Side-chain changes in a minibinder against ribosomal protein uL24

The target is large ribosomal subunit protein uL24: MRIKKGDNVRVMTGKDKGKEGKVARAMPSRGFVVIEGINVFKKHARPKRQGEKGEIIDVVRPLPASNVRILCPACGPTRIAMKMDGKNKSRICRKCGKAL

The starting design is a helical minibinder of 94 residues: GIAEELLKIFKEALKDKDVKKLFEDKKNQKLLNAVFEELLKEGEKLSEDDAEIFEFYAEQFIKIFVSILKKGGSEEDFKSLFEDFKEDFKAAIA

The two are predicted to dock like this:
């Protein structure tokens, strides 16, 4: 998985399609990401008594990394290519080659 | 492992002064230990790949648990919330 924490991404599918956000957490083992303000659901988490209003809490769910694309400043949503610089790998925009 | 990651999450939550005060009460300490044991029980069953996602859900649950405890939540509320958390997690990895 080439997407990292801190990347700006656009959601390409689902209920949040077209929304943009910053990656708050990357989960490379399963290829999932958590994006700020994206894939948020509401739950009643604290009923004080039966029949009383509970507190509404926002619950965040991870998204598959395949559902998002990184935002290139010049190109918008793009795919990540890897550039080898000696032993180091760097991420570049596949469209324009600028560093991501 | 999972035990170490859960301990890190709890330790981070306890950095808050108000949270520290909550857990000076023995009843709240017992509840915290029970939550830790249940999370550990669920987490130890998991593959390494699934554990990564579980740690995120557990961290979120612990934050909600602390928030509700500050407001006087009951043990019954936490049991129900924990079952919802488990169902959400299982759906996420299905």
């Amino acid at each position: 998985m080439r997407i990292k924490k801190g990347d700006n991404v656009r959601v390409m599918t689902g209920k949040d399609k077209g929304k943009e956000g910053k990656v708050a957490r990357a989960m490379p083992s399963r290829g999932f990401v958590v994006i700020e303000g994206i894939n948020v659901f509401k739950k009643h988490a604290r009923p004080k008594r039966q029949g009383e209003k509970g507190e509404i809490i926002d619950v965040v769910r991870p998204l598959p990394a395949s559902n998002v694309r990184i935002l290139c400043p010049a190109c918008g949503p793009t795919r990540i290519a890897m550039k080898m610089d000696g032993k180091n790998k760097s991420r570049i925009c596949r469209k324009c080659g600028k560093a991501l | 492992g999972i035990a170490e990651e859960l301990l890190k999450i709890f330790k981070e939550a306890l950095k808050d002064k108000d949270v520290k005060k909550l857990f000076e009460d023995k009843k709240n300490q017992k509840l915290l230990n029970a939550v830790f044991e249940e999370l550990l029980k669920e987490g130890e069953k998991l593959s390494e790949d699934d554990a990564e996602i579980f740690e995120f859900y557990a961290e979120q649950f612990i934050k909600i648990f602390v928030s509700i405890l500050k407001k006087g939540g009951s043990e019954e509320d936490f049991k129900s919330l924990f079952e919802d958390f488990k169902e959400d997690f299982k759906a996420a990895i299905a």

The site spans strands and loops of the target, where nonpolar M27, F32, V34, I57, V60 and P62 lie among basic R25, R30, K43 and R61. The binder meets it mainly with helix 4, supported by helix 5. All structures and outcomes described here are computed predictions, and none has been measured. Each trial changes binder residues in the working design, the best-ranked sequence up to that point.

Trial 1 makes E55L and K71Q in helix 4 and ranks better. The binder's K71 formed a salt bridge with target E55, whereas Q71 hydrogen-bonds to the backbone of target A45 and rests against P47 and G54. Binder S67 now bonds to target E55, while L55 makes no lasting contact. The glutamine is the likelier contributor, though it is not tested alone. Both changes enter the working design.

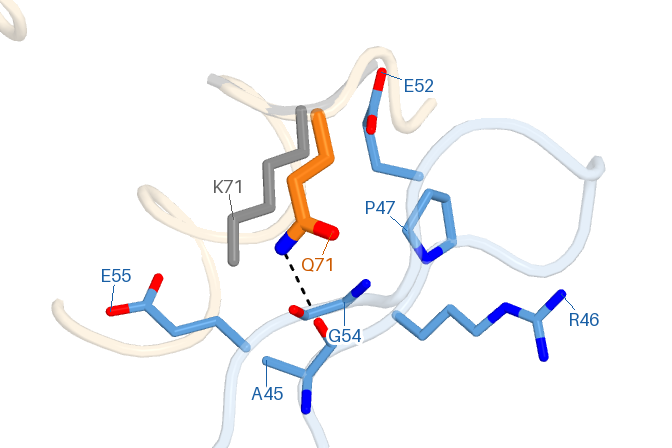
K71Q near target A45, P47, G54 and E55, with the old binder laid onto the new pose (old side chain gray, new orange, target residues blue). Dashes in these pictures mark polar contacts in a single prediction; the description keeps to bonds found in a majority of the models.

Trial 2, with Y57H, E76D and D84S, scores far below the working design. H57 still touches target P62, but the shorter D76 loses target K48 and the salt bridge to R49. S84 replaces a salt bridge to target K43 with a hydrogen bond. Poorer charge pairing may be part of the cost.

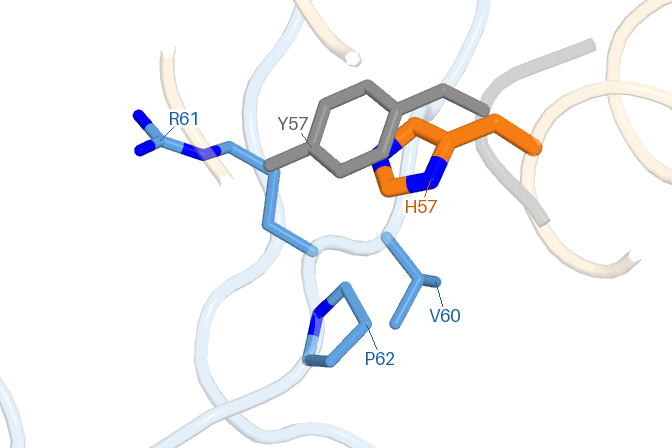
Y57H beside target V60, R61 and P62.

Trial 3 pairs L40V with S67A and ranks worse. Binder position 40 has no persistent contact in either form, while A67 lacks the hydroxyl that bonded to target E55. That lost bond is a plausible cause, although V40 could affect the binder's own packing.

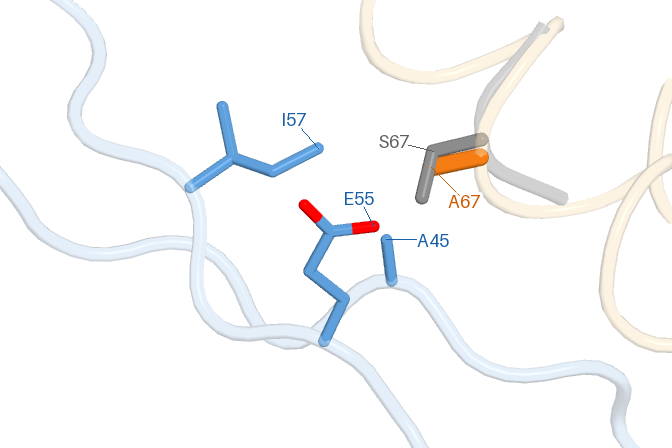
S67A beside target A45, E55 and I57.

In trial 4, E12D, I68L and Q71A decrease predicted affinity. Binder position 12 is outside the interface, and L68 and A71 both stay against target P47. Alanine, however, has no amide to offer the backbone of target A45, which may explain the decline.

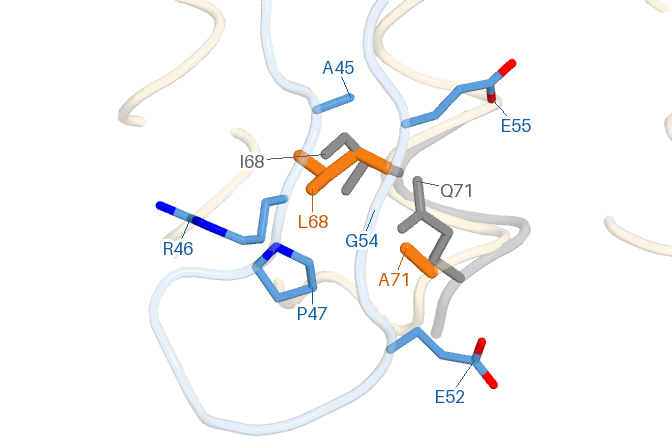
Q71A and I68L near target A45, R46 and P47.

Trial 5 combines E52R, E59M and Q60N and ranks far worse. The variant has no reliable placement, so only the old contacts can be read. Binder E52 hydrogen-bonded to target S29, E59 paired with target R25, and Q60 bonded to the backbone of target V60. Removing acids and adding arginine probably suits this basic surface poorly.

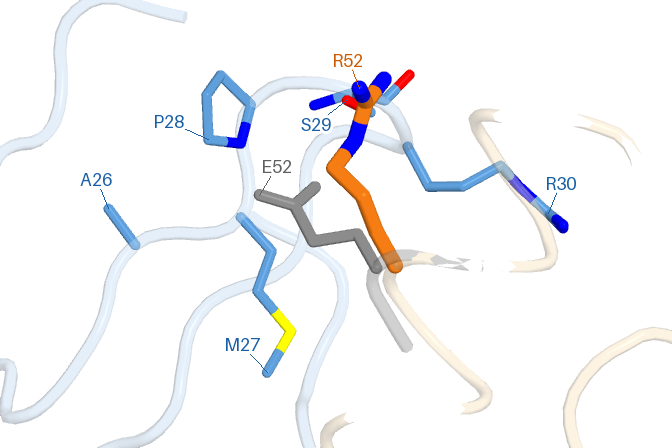
E52R near target M27, S29 and R30, with the variant laid onto the earlier pose.

Trial 6, E52P with F56S, is strongly disfavored by the calculation, which finds no dependable complex. Binder F56 lay against target R25, M27, V34, V60 and P62, a patch too broad for serine to cover. Proline may also distort helix 4.

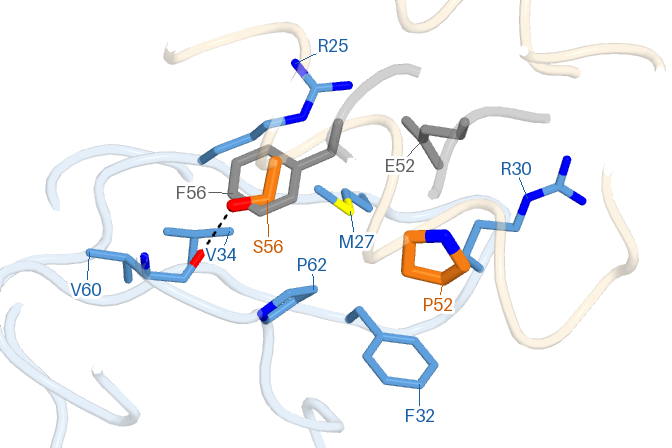
F56S and E52P with target R25, M27, V34 and P62.

With F56E, E76V and L81N in trial 7, predicted affinity decreases sharply and the binding mode is uncertain. E56 would bring charge to the largely nonpolar patch, and V76 cannot pair with target R49. Binder L81 only grazed target K43.

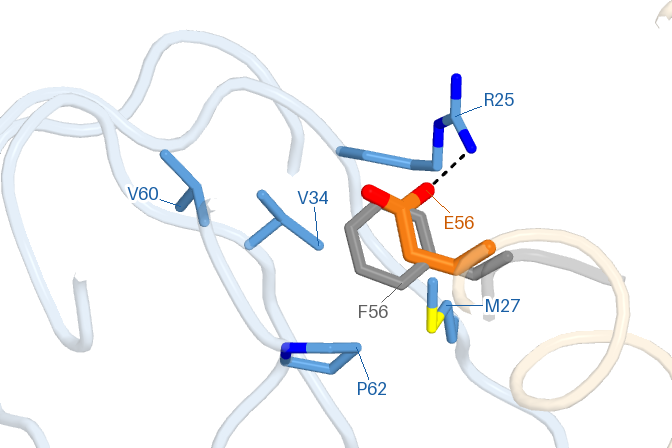
F56E among target R25, M27, V34, V60 and P62.

Trial 8 introduces D50F, I64V and D77N and ranks far worse. F50 leans on target R30, whose salt bridge passes to binder D49. The smaller V64 keeps target I57 but loses K43, and N77 gives up the aspartate's hydrogen bond to the backbone of target K48. The penalty cannot be assigned to any one change.

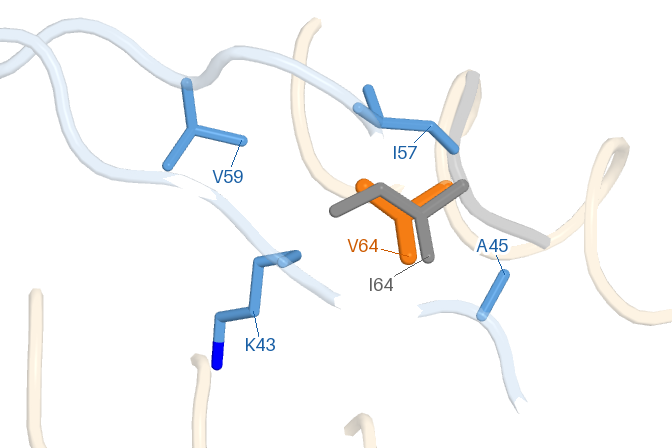
I64V near target K43, A45, I57 and V59.

Trial 9, with F56D and Q71E, scores far below the working design and yields no trustworthy arrangement. Aspartate removes the ring that covered target M27 and V34. Glutamate, unlike glutamine, cannot ordinarily donate a hydrogen bond to the backbone of target A45.

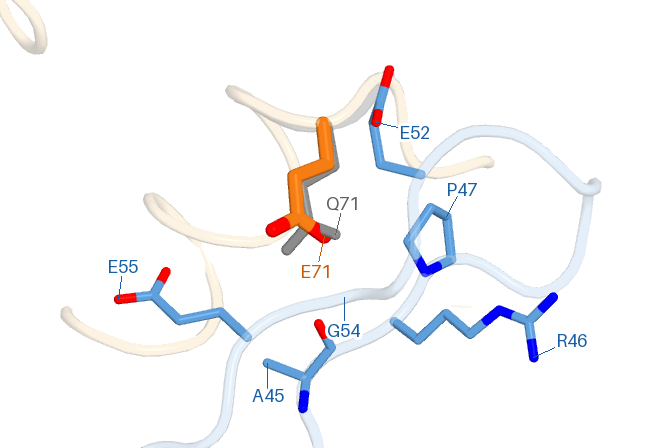
Q71E near target A45, P47 and G54, with the variant laid onto the earlier pose.

In trial 10, E52S and D77E are heavily disfavored by the calculation, and the binder's position is unresolved. The original residues bonded to the target backbone at S29 and K48, respectively. Such bonds depend on reach, so shortening one side chain and lengthening the other could disrupt them.

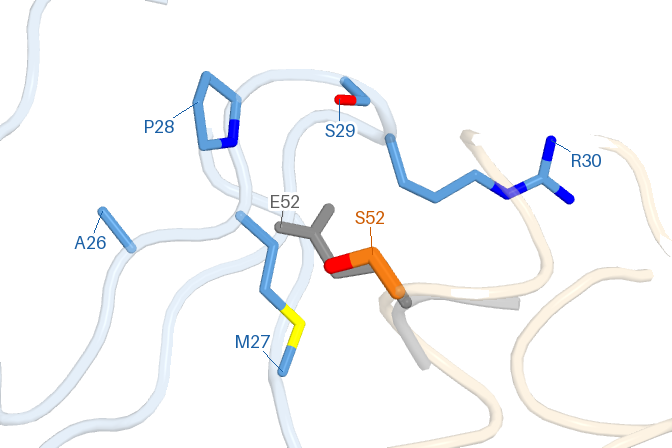
E52S beside target M27, P28 and S29.

Trial 11 makes E59Q, Q60E and I64F and ranks far worse, with no credible docking. Q59 lacks the charge that paired with target R25, E60 lacks the amide that bonded to target V60, and F64 may crowd target K43 and I57.

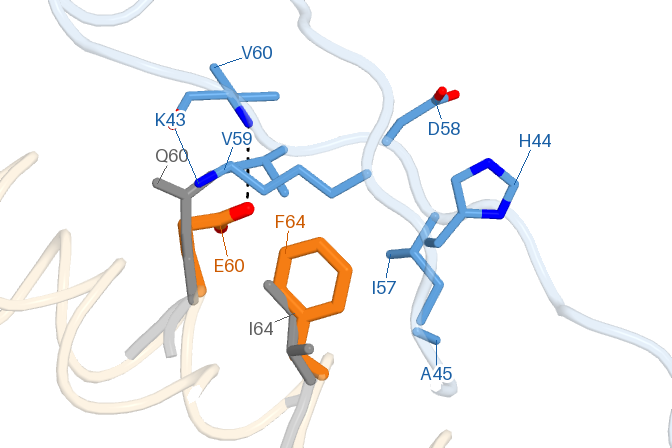
I64F and Q60E near target K43, I57, V59 and V60.

Trial 12 brings E59P and E76P, and predicted affinity decreases greatly. No clear pose emerges. The changes remove the salt-bridge partners of target R25 and R49 and put prolines in helices, so lost charge and backbone strain cannot be separated.

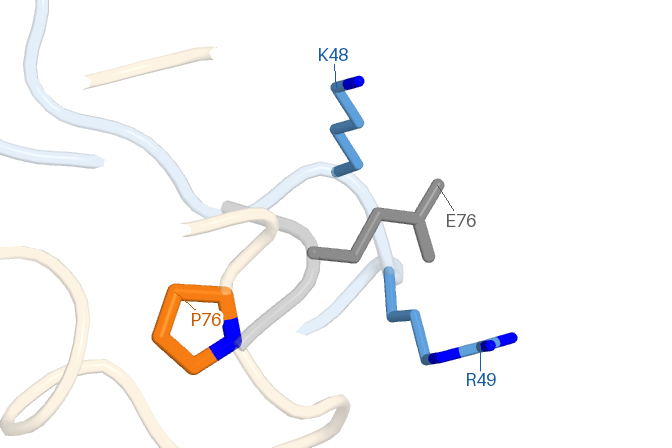
E76P beside target K48 and R49, with the variant laid onto the earlier pose.

Trial 13 applies I9V, D50A and Y57M and scores above the working design, unchanged since trial 1. V9 is away from the interface, and M57 keeps the tyrosine's contact with target P62. A50 surrenders the salt bridge to target R30, but binder D49 takes it over. Binder D88 regains its pairing with target K43 and A92 meets target R61, although F56 loses target V60. Flexible methionine may let the helices settle differently, but its effect is not isolated. All three changes are carried forward.

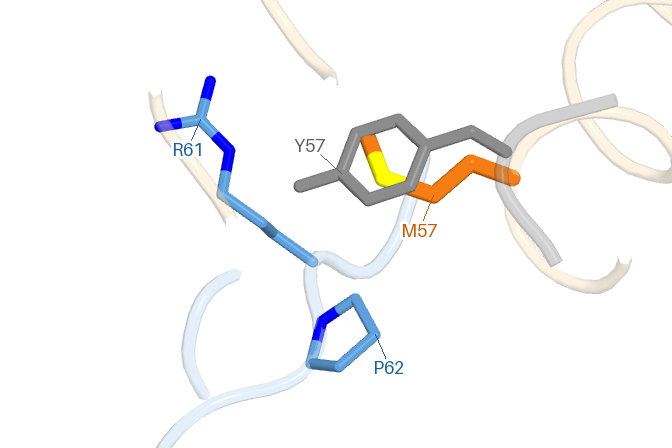
Y57M beside target R61 and P62.

Trial 14, with K63E, G72I and D88L, ranks far worse and leaves the complex ill defined. Leucine cannot replace the salt bridges from binder D88 to target K43 and R61. Isoleucine may strain the loop where the G72 backbone bonded to target Q50. Binder K63 only brushed target I57.

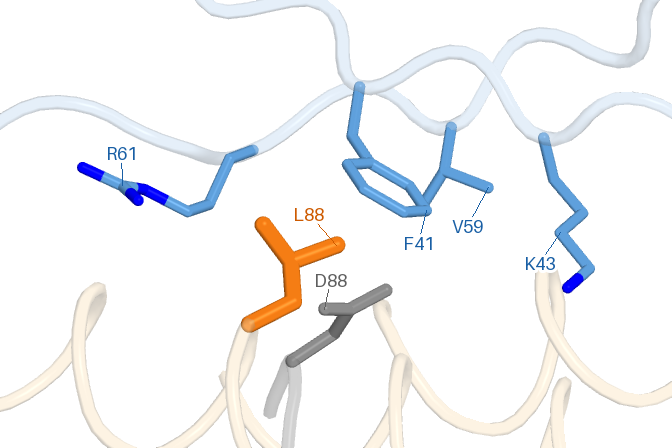
D88L near target F41, K43, V59 and R61.

In trial 15, D49E, S67R and G73I score far below the working design. E49 stays beside target R30 but loses the salt bridge, and I73 has no stable contact. R67 pairs with target E55, yet binder Q71 loses its bond to target A45 and I64 leaves target K43. The long arginine may displace its neighbors.

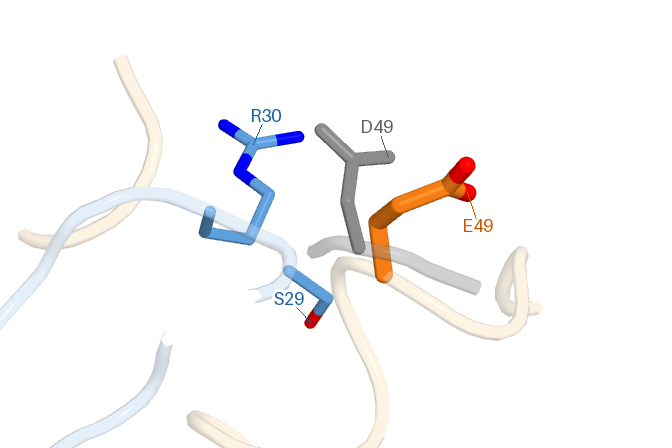
D49E beside target S29 and R30.

Trial 16 combines I53E, Q60F and I93Q and is strongly disfavored by the calculation, with no convincing placement. E53 would put charge against target F32, and the F60 ring cannot make the amide's bond to target V60. Binder I93 reached target R30 through its backbone, so that contact says little about I93Q.

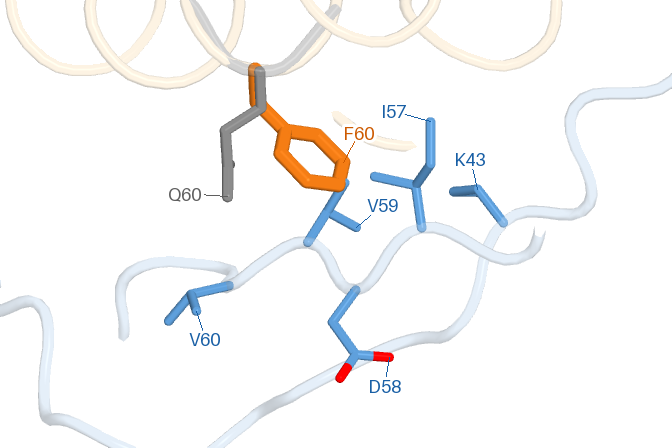
Q60F near target I57, V59 and V60, with the variant laid onto the earlier pose.

With I53V, K63I and A92T in trial 17, predicted affinity increases. V53 keeps target F32 and trades R30 for M27 and P62. I63 sits against target I57, which lysine scarcely reached, and position 92 shifts from target R61 to F32 and P62. Together the changes appear to improve nonpolar packing, and all are kept.

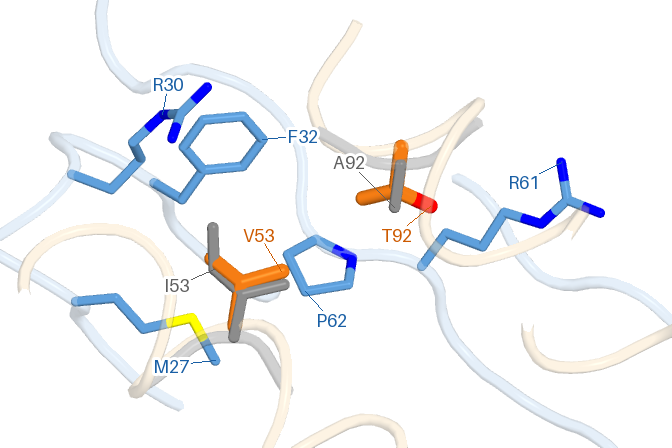
I53V and A92T near target M27, F32 and P62.

The best design overall carries I9V, D50A, I53V, E55L, Y57M, K63I, K71Q and A92T. It ranks far better than the start, and its interface is predicted with confidence.

Its sequence is: GIAEELLKVFKEALKDKDVKKLFEDKKNQKLLNAVFEELLKEGEKLSEDAAEVFLFMAEQFIIIFVSILKQGGSEEDFKSLFEDFKEDFKATIA

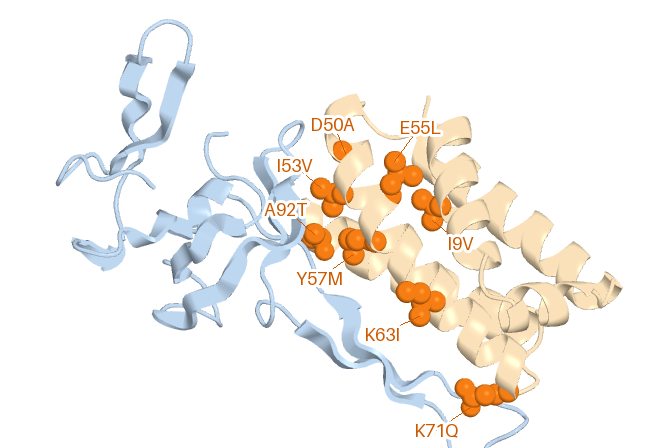
The final complex, with the target pale blue, the binder pale orange and side chains that differ from the start as orange spheres.

Because every trial changes several residues, preferences at single positions remain inferences. The predictions favor a nonpolar center on binder helix 4, with aromatic F56, compact V53 and flexible M57 covering the target patch around M27, F32, V34 and P62. Binder T92 adjoins this patch, while I63 and I64 cover target I57.

Around that center, they favor acids at binder positions 49, 59, 76 and 88, facing the target's arginines and K43. They also favor hydrogen-bonding side chains of suitable length: binder E52, Q60, Q71 and D77 for the target backbone, and S67 for target E55. The acid at binder position 50 appears dispensable when D49 takes its place. The predictions disfavor designs that make binder position 53 or 56 polar, lose the amide at 60 or 71, strip the other interface acids, put proline in the contacting helices, or replace loop glycines 72 or 73 with bulky residues.